Design notebook: an antibody Fv against tRNA methyltransferase

The target is tRNA methyltransferase from Parageobacillus caldoxylosilyticus, possibly one domain of it.

Target sequence: MNFYQQLVQQKLKTITPEELVSYSHDYNIPLTVEQAKKILHIARTNKINVFDPQERKKWVKELAKITSPQVAKKANELFLKFVNKK

Starting antibody, VH and VL, each numbered sequentially along the chain shown: VH: QVHLVQSGAEVKEPGSSVTVSCKASGGYFRTDPISWVRQAPGQGLEWMGGILALLRASTSAQRFQGRVTFTADESTTTVYMDLSSLRSDDTAVYYCARVVLVPSPRYPGETTDFIESWGQGTLVTVSS VL: EIVMTQSPATLSLSSGERATLSCRASRSINNYLAWYQQKPGQAPRLLIYDVSTLATGFSARFAGSGSGTEFTLTISSLQSEDSAIYYCQQTTSSGSYTFGQGTKVEIK

Computed backbone of the complex, before any changes:
């Protein structure tokens, strides 16, 4: 796990639902605080590694159940764009 | 191109603190981590930690835990390294450096990172 | 922590000779290794990343190789501007960067 991935994974453990909503607003992804609470609870309970393609694929399906298929798709595309640097 | 410009040299007393600033220009301030590396006179390179402004997330090497803090100001595209409880063996040149994340050429779907750009360095002298 | 060990400490060669610098990791780092060149009074400069990928602005005289725990930097025909200290660095395998202690390359 590289330095960048560590910073991301560390943030995933500590980010608040309100902070997640703030990021979602910045990227035009609609998310409520209640959805953010649910997302973070499941992500932390399952101890997901978003950099593992198989774990991320399962997580995208869970994200779609909590929000919508459209929101989950956009979030995954944003993650991949961020990691691949354009 | 990304350019990193650091604050000037400092002379400090033992037990005091120092803040070194690092202003980034040329883009990617939010998305590229800034790492900090120091070099004592005549010695090698020592990684101290770094910060990712996008996430407001930082980490430090274990030997500096409790003594070093990294912060970022997005409005000025500047990162700060604060080192406290200074002692004579903290005398070093302190570098900020931009970390770049690229797709791994060997492992499809993975990424690798490295330090691409370095600031000019800041000499901190702790007199005894 | 992953300890990076470089050898030799100093390599003194004539212009045109082939330089070989070694770097060993205390445990496997796969291919997460970079090399940096540092000239006196200057900041380090990225030379090679991902073991063997040459950074922009460096001659193909520089080549990196290795995997796992054993890595090599080769300068095929040493020139005066290559006089510097070279550092290897593990970049990802333990979650913190560590550097080797450096190999100083000198031209006789």
């Amino acid at each position: 796990m590289n330095f960048y991935q560590q910073l991301v994974q560390q943030k995933l453990k500590t980010i608040t639902p309100e902070e997640l909503v703030s990021y979602s607003h910045d990227y035009n992804i609609p998310l409520t605080v209640e959805q953010a609470k649910k997302i973070l609870h499941i992500a932390r309970t399952n101890k997901i590694n978003v950099f593992d393609p198989q774990e991320r694929k399962k997580w995208v399906k869970e994200l779609a159940k909590i929000t919508s298929p459209q929101v989950a798709k956009k979030a995954n595309e944003l993650f991949l764009k961020f990691v691949n640097k354009k | 191109q990304v350019h990193l410009v650091q604050s000037g040299a400092e002379v400090k007393e033992p037990g005091s603190s120092v803040t070194v600033s690092c202003k980034a220009s040329g883009g990617y301030f939010r998305t590229d981590p800034i790492s900090w590396v120091r070099q004592a006179p005549g010695q090698g390179l020592e990684w101290m930690g770094g910060i990712l402004a996008l996430l407001r997330a930082s980490t430090s090497a274990q030997r500096f835990q409790g003594r070093v803090t990294f912060t970022a100001d997005e409005s000025t595209t500047t990162v700060y390294m604060d080192l406290s409880s200074l002692r004579s063996d903290d005398t070093a040149v302190y570098y900020c450096a931009r970390v770049v994340l690229v797709p791994s050429p060997r492992y499809p779907g993975e990424t690798t990172d490295f330090i691409e750009s370095w600031g000019q360095g800041t000499l901190v002298t702790v007199s005894s | 922590e992953i300890v990076m060990t470089q050898s030799p400490a100093t390599l003194s060669l004539s212009s045109g000779e082939r330089a070989t610098l070694s770097c060993r990791a205390s445990r496997s780092i796969n291919n997460y290794l970079a090399w940096y060149q540092q000239k006196p009074g200057q900041a380090p400069r990225l030379l090679i990343y991902d073991v063997s990928t040459l950074a922009t602005g460096f001659s193909a005289r520089f080549a990196g190789s290795g995997s796992g725990t054993e890595f090599t930097l080769t300068i095929s025909s040493l020139q005066s501007e290559d006089s510097a200290i070279y550092y290897c660095q593990q970049t990802t395998s333990s979650g913190s960067y560590t550097f080797g202690q450096g190999t100083k390359v000198e031209i006789k």

Everything said here about structure or binding comes from computation, and none of it has been measured in an experiment.

1. The first variant carries p.Ser58Ala in VH, in CDR-H2. It is predicted to be tolerated, with no real change from the starting design, which stays the running best. Ser58 uses its backbone, not its side chain, to hydrogen-bond the target's Gln10, a helix residue. With Ala58 that bond is absent from the model, leaving only light contact with the target's Leu7 and Gln10. The serine hydroxyl makes no listed contact of its own, which may be why removing it matters little.

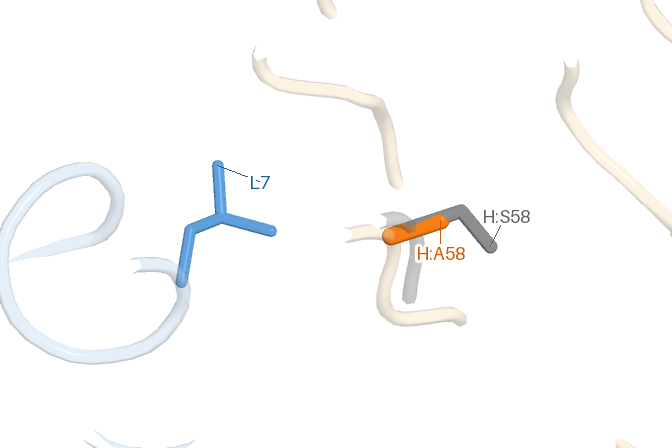
Close-up of p.Ser58Ala in VH beside the target's Leu7, with the old side chain in gray, the new one in orange and the target in blue. Only one of the repeated predictions is pictured each time, with dashes for its possible hydrogen bonds; the text follows the consensus of the predictions, so the two can differ.

2. In VH, p.Tyr28Trp exchanges one large aromatic residue of CDR-H1 for another. Predicted binding is about level with the running best, so Tyr28 is kept. The tyrosine only grazes the target's Lys86, near the end of the chain, and the tryptophan makes no steady contact with the target at all. With so little contact before or after, a neutral result is unsurprising.

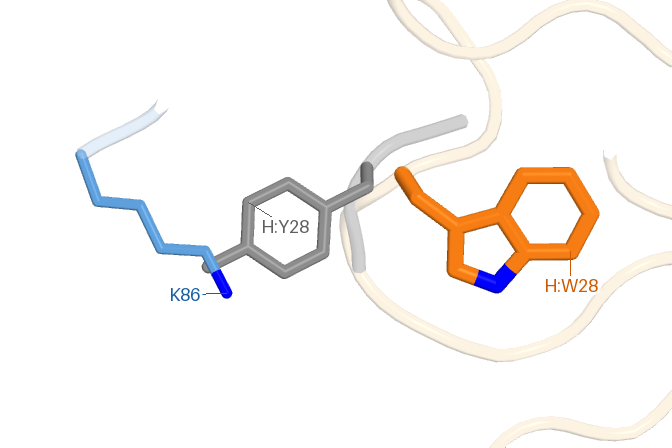
Close-up of p.Tyr28Trp in VH, with the target's Lys86.

3. The next variant has p.Pro103Tyr in CDR-H3 of VH. It is predicted to bind better, a plain gain, and becomes the running best. Pro103 has only slight contact with the target's Asn84. The side chain of Tyr103 hydrogen-bonds both Arg56 and the backbone of Phe51, and the residue also packs against Phe51, Pro53, Val83 and Asn84. Elsewhere in VH, Tyr28 now packs on Lys85, Leu54 reaches Tyr27, and the backbone of Thr31 bonds to Tyr4, while the bond from Ser58 to Gln10 is lost. The likely reason for the gain is that tyrosine offers both an aromatic ring and a polar hydroxyl to a patch of mixed character.

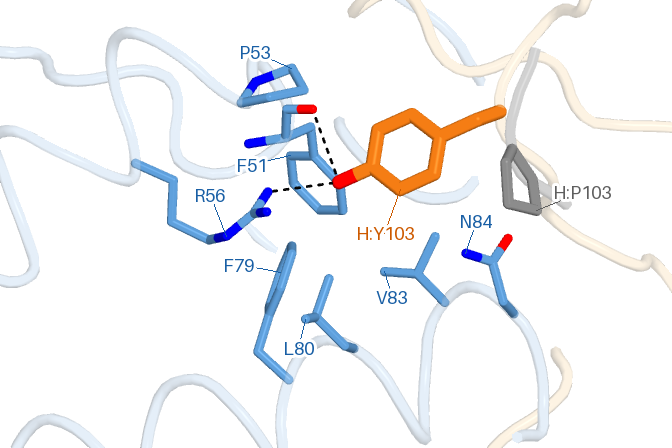
Close-up of p.Pro103Tyr in VH, the old binder laid onto the new pose, with target residues including Phe51, Pro53, Arg56, Val83 and Asn84.

4. Now the light chain: p.Tyr32Glu, in CDR-L1 of VL. This variant outperforms the running best in silico by a plain margin, and the mutation is carried forward. Tyr32 has no steady contact with the target, whereas Glu32 hydrogen-bonds Asn2 in the target's N-terminal loop. In VH, Thr31 gains a hydrogen bond to Lys85, Val102 packs on Lys86 and Asp113 packs on Phe3, though Thr111 loses a backbone bond to Asn2. A polar, charged side chain plausibly suits the polar asparagine, but the changes in VH may contribute too.

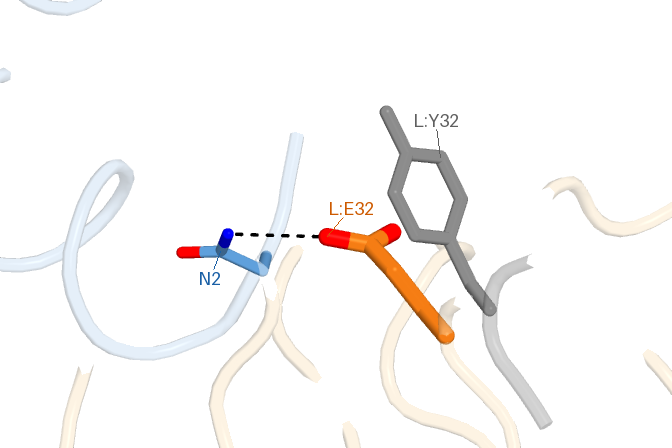
Close-up of p.Tyr32Glu in VL, with the target's Asn2.

5. In CDR-H1 of VH, p.Thr31His makes no appreciable difference to predicted binding, and the running best stands. Thr31 bonds to the target's Tyr4 through its backbone, packs on Phe82 and hydrogen-bonds Lys85. His31 keeps the first two contacts and packs on Lys85 instead of bonding to it. Two contacts elsewhere disappear: Glu116 of VH with Lys86, and the backbone bond from Gly95 of VL to Gln6. Since most of the local contacts survive the change, a near-even result is reasonable.

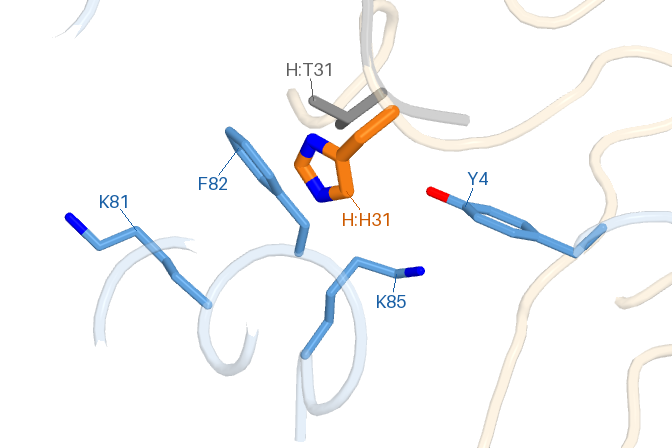
Close-up of p.Thr31His in VH, with the target's Tyr4, Lys81, Phe82 and Lys85.

6. The mutation p.Thr91Gly strips the side chain from a CDR-L3 residue of VL. It is predicted to be tolerated, neither better nor worse than the running best, and is not kept. The side chain of Thr91 hydrogen-bonds the backbone of the target's Phe3; Gly91 merely brushes Met1, Asn2 and Phe3. In VH, Tyr103 also loses its bond to the backbone of Phe51, and Phe114 and Glu116 come away from Lys86. The contacts alone would suggest a loss, so they do not explain this result.

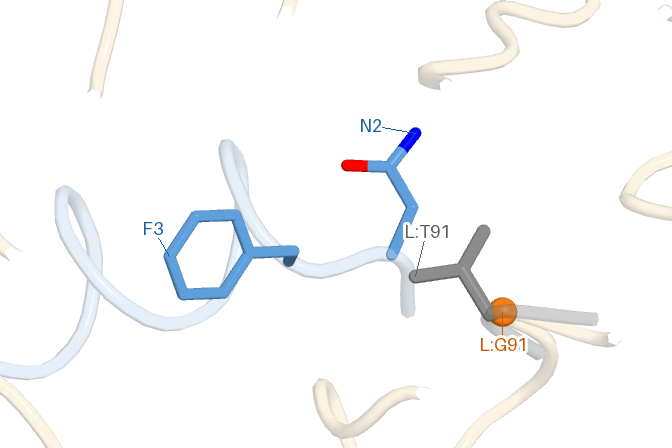
Close-up of p.Thr91Gly in VL, with the target's Asn2 and Phe3.

7. Also in CDR-L3 of VL, p.Gly95Ile replaces the smallest residue with a branched, greasy one. It is predicted to impair binding, a plain loss, so Gly95 stays. The glycine's backbone bonds to the target's Met1 and Gln6, while Ile95 only skims Gln6. Neighboring Ser94 takes up a backbone bond with Met1 and packs on Gln6, and Arg30 of VH forms a salt bridge with Asp26. Against that, Val102 and Phe114 of VH leave Lys86, and Asp113 leaves Phe3. The added bulk probably disturbs a close backbone approach.

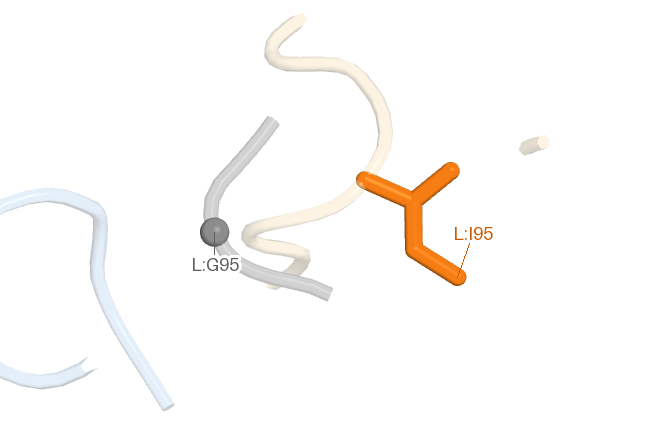
Close-up of p.Gly95Ile in VL, the old binder laid onto the new pose, with no target residue near enough to be drawn.

8. The variant with p.Gly50Phe, in CDR-H2 of VH, is predicted to be severely damaging, and the running best is unchanged. Gly50 lightly touches the target's Phe3 and Leu7, and Phe50 packs firmly on both. Yet Pro33 of VH loses its packing on those same two residues, and Leu54 loses Tyr23. New bonds from Thr111 of VH to Asn2 and from Ser93 of VL to Met1 do not make up for this. The large ring seems to take space that its neighbors were using.

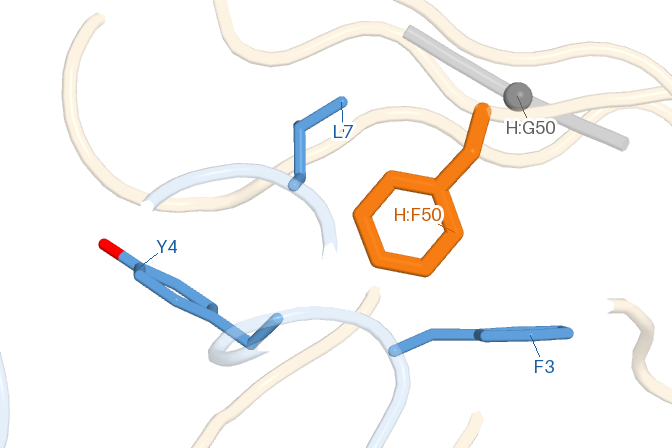
Close-up of p.Gly50Phe in VH, with the target's Phe3, Tyr4 and Leu7.

9. At the other end of CDR-H2 in VH sits p.Ala57Thr. The model expects a plain gain in binding, and this variant becomes the running best. Ala57 packs on the target's Leu7 alone. Thr57 retains that contact, adds packing on Gln10 and Lys11, and hydrogen-bonds the backbone of Leu7 through its side chain. Two VH contacts go missing, Leu54 with Phe82 and Thr111 with Phe51. A small side chain carrying both a methyl and a hydroxyl appears well matched to this stretch of helix.

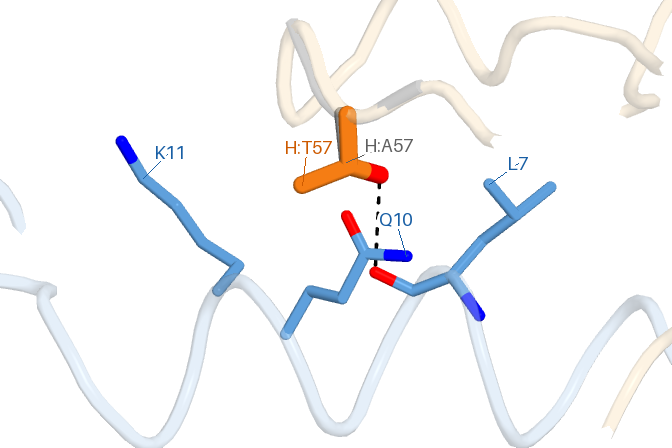
Close-up of p.Ala57Thr in VH, with the target's Leu7, Gln10 and Lys11.

10. The mutation p.Leu55Ile, in CDR-H2 of VH, only moves a branch in the side chain. Even so, the predicted loss is large, and Leu55 is retained. Leu55 packs on the target's Val8, Lys11 and Tyr23. Ile55 holds Val8 and Lys11, adds Leu7 and gains a backbone bond to Lys11, but it gives up Tyr23. Leu54 lets go of Tyr23 as well, Leu52 trades Leu7 for Tyr4, and Asp32 no longer packs on Lys85. The different side-chain shape may fit less well around Tyr23, though the contacts do not fully account for so large a drop.

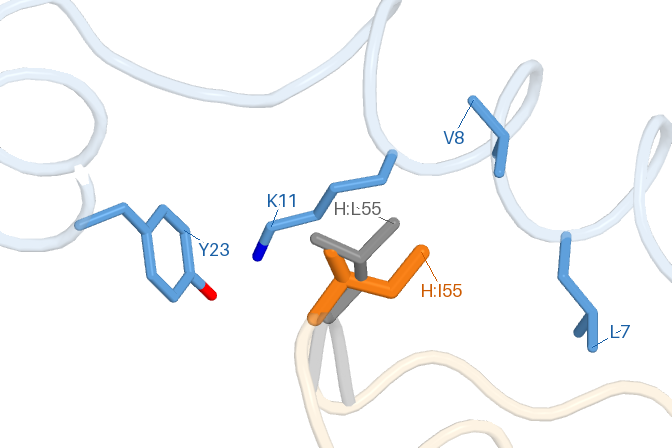
Close-up of p.Leu55Ile in VH, with the target's Leu7, Val8, Lys11 and Tyr23.

11. Position 91 in CDR-L3 of VL is revisited with p.Thr91Tyr, which underperforms the running best in silico by a plain margin. Thr91 therefore remains. It now packs on the target's Asn2, a contact that Tyr91 reduces to a light touch. In VH, Tyr103 loses its hydrogen bonds to Arg56 and the backbone of Phe51 along with its packing on Pro53, while Leu52, Leu54 and Glu110 each pick up a contact. Glycine was tolerated here, so excess size is a more likely problem than a missing threonine side chain.

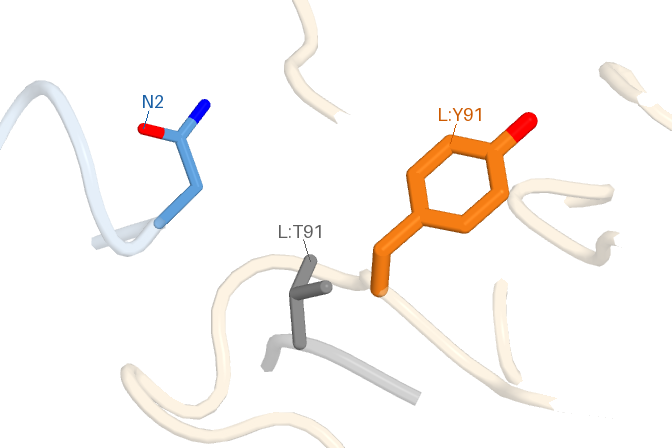
Close-up of p.Thr91Tyr in VL, with the target's Asn2.

12. Further along CDR-L3 of VL, p.Tyr97Ser has a neutral predicted effect, and Tyr97 is kept. The tyrosine packs on the target's Phe3, whereas the much smaller serine has no steady contact with the target. Losing an aromatic contact would ordinarily be expected to cost something. Phe3 is still covered by several VH residues, which may be why this one can be spared.

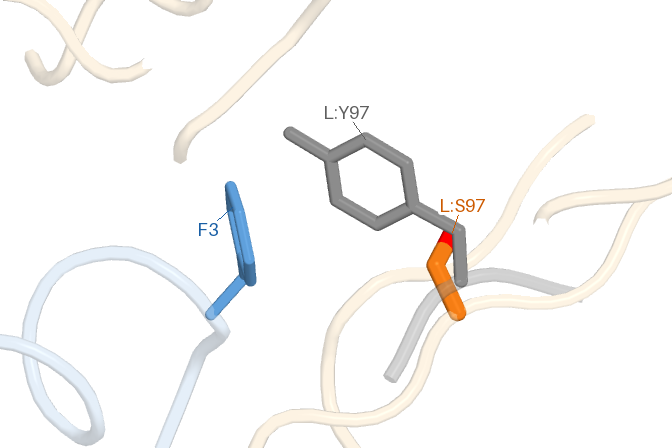
Close-up of p.Tyr97Ser in VL, with the target's Phe3.

13. Outside the CDRs, p.Tyr49Val alters a framework residue of VL that faces the target. Binding is predicted to be worse, plainly so, and the mutation is dropped. Tyr49 packs on the target's Lys86, and Val49 does not reach it. In VH, Asp32 loses its packing on Lys85, and Tyr103 loses both its bond to the backbone of Phe51 and its packing on Pro53. The shorter side chain probably gives up useful cover over the lysine, although the VH losses could matter as much.

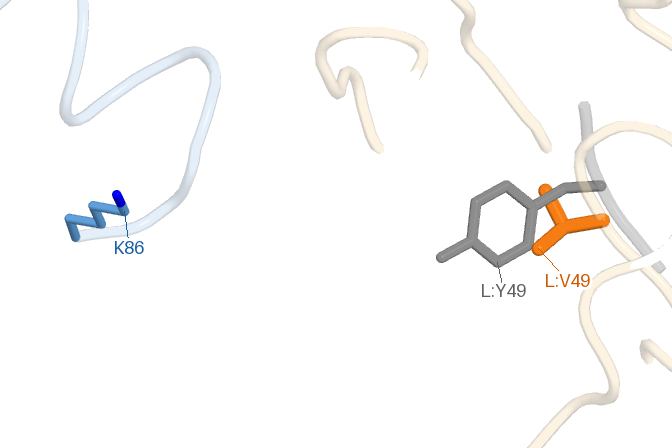
Close-up of p.Tyr49Val in VL, with the target's Lys86.

14. The variant with p.Leu55Asp returns to CDR-H2 of VH, this time putting a negative charge at position 55. A large predicted loss follows, and the running best holds. Leu55 packs on the target's Val8, Lys11 and Tyr23; for Asp55 the model finds no binding arrangement that can be trusted, so its contacts cannot be compared. A charged side chain is a poor replacement for leucine beside Val8 and Tyr23, and having Lys11 nearby evidently does not rescue it in the prediction.

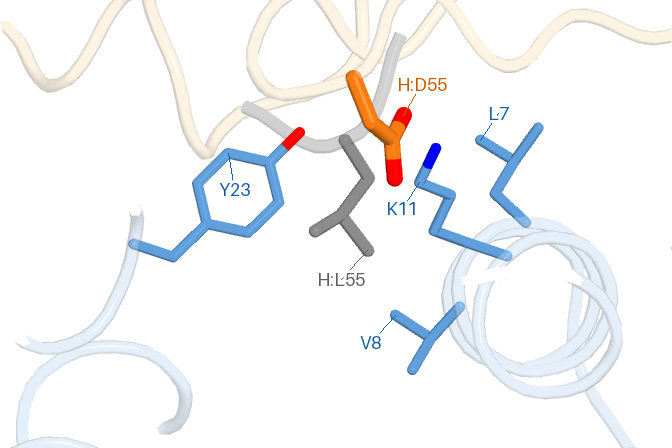
Close-up of p.Leu55Asp in VH, with the target's Leu7, Val8, Lys11 and Tyr23.

15. In CDR-H3 of VH, p.Leu101Gln swaps a greasy side chain for a polar one of similar length. It is predicted to bind about as well as the running best, which keeps Leu101. The leucine packs on the target's Tyr4, Phe51 and Val83. Gln101 keeps Tyr4 and Val83, loses Phe51 and forms a backbone-to-backbone bond with Lys85. Around it in VH, Leu54, Val100 and Thr111 gain contacts as Tyr28, Thr31 and Asp32 lose them. Gains and losses look roughly balanced, in keeping with the outcome.

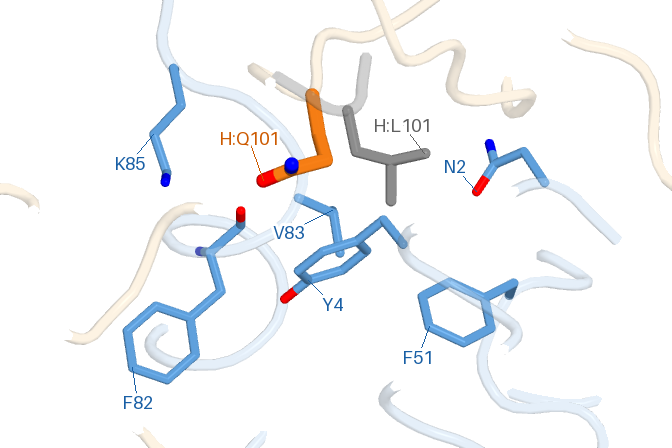
Close-up of p.Leu101Gln in VH, with target residues including Tyr4, Phe51, Val83 and Lys85.

16. Later in the same VH loop, p.Thr111His is predicted to be highly damaging, and Thr111 stays in place. Threonine hydrogen-bonds the target's Asn2 and Gln5. Histidine turns to Phe51 instead, packing on it and bonding to its backbone through the side chain. Tyr103 bonds to that same backbone in the running best; here it loses the bond, together with its packing on Pro53 and Val83, and gains only a hydrogen bond to Asn84. The larger ring seems to compete with Tyr103 while abandoning the polar pair.

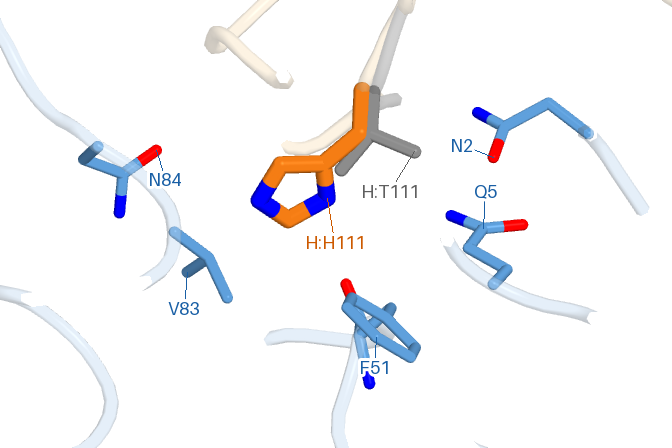
Close-up of p.Thr111His in VH, with the target's Asn2, Gln5, Phe51, Val83 and Asn84.

17. The variant with p.Arg30Ala removes a positive charge from CDR-H1 of VH. It is predicted to be tolerated, on a par with the running best, and Arg30 is kept. The arginine forms a salt bridge with the target's Asp26 and a hydrogen bond to Tyr27, and alanine makes neither. The only contact gained is a backbone bond between Thr92 of VL and Met1. The contacts do not show why losing a salt bridge costs so little; an exposed one may add little overall.

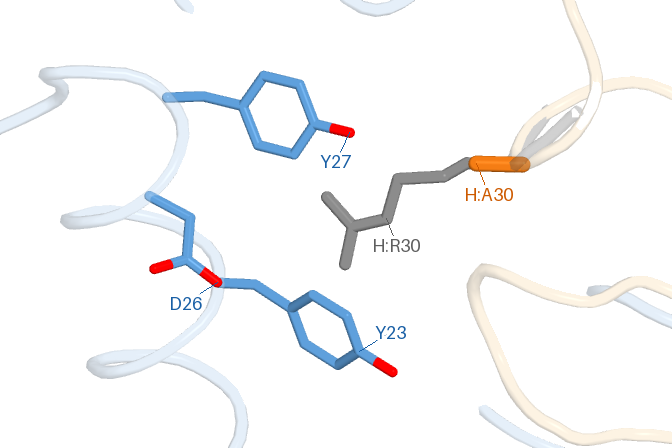
Close-up of p.Arg30Ala in VH, with the target's Tyr23, Asp26 and Tyr27.

The overall best design is the variant from paragraph 9. It differs from the starting antibody by p.Pro103Tyr and p.Ala57Thr in VH and p.Tyr32Glu in VL, and it is predicted to bind far better than that antibody.

Final design, VH and VL: VH: QVHLVQSGAEVKEPGSSVTVSCKASGGYFRTDPISWVRQAPGQGLEWMGGILALLRTSTSAQRFQGRVTFTADESTTTVYMDLSSLRSDDTAVYYCARVVLVYSPRYPGETTDFIESWGQGTLVTVSS VL: EIVMTQSPATLSLSSGERATLSCRASRSINNELAWYQQKPGQAPRLLIYDVSTLATGFSARFAGSGSGTEFTLTISSLQSEDSAIYYCQQTTSSGSYTFGQGTKVEIK

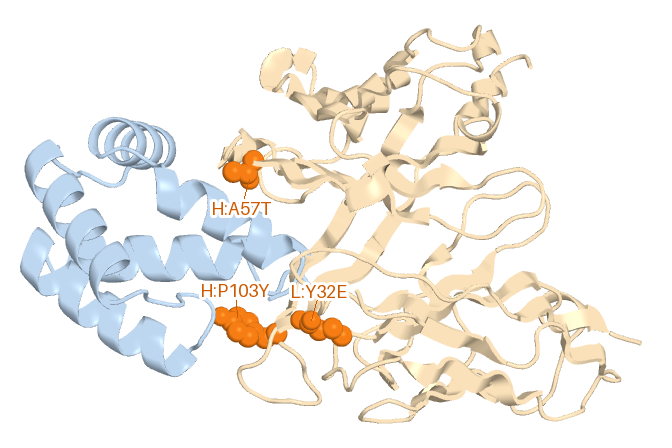
The whole final complex, with the target in pale blue, the binder in pale orange and the side chains that differ from the start as orange spheres.

What this target wants, as far as the predictions go, is a VH that covers its N-terminal helix and reaches across to the loop around Phe51, with VL supporting the edges. In CDR-H2, position 55 favors leucine: both isoleucine and aspartate are predicted to cost a great deal, so shape and greasiness both seem to count beside Val8 and Tyr23. Position 57 favors a small side chain that can pack and hydrogen-bond, as threonine does on Leu7. Position 50 favors glycine over a bulky ring.

In CDR-H3, position 103 favors tyrosine, whose ring and hydroxyl both find partners around Phe51, Pro53 and Arg56. Position 111 favors a small polar residue facing Asn2 and Gln5, and histidine is a poor choice there. In VL, glutamate at position 32 suits Asn2, and tyrosine at 49 is worth keeping over Lys86. Glycine at 95 is favored over isoleucine, while 91 accepts threonine or glycine but not the bulk of tyrosine.

Other positions look more forgiving. The single changes tried at VH 28, 30, 31, 58 and 101, and at VL 97, leave predicted binding about where it was, even where a visible contact vanishes. A contact in the model is therefore not proof that a residue matters. The predictions favor adding side chains that pack and hydrogen-bond where the binder barely meets the target, and avoiding bulk where small residues already sit close to it.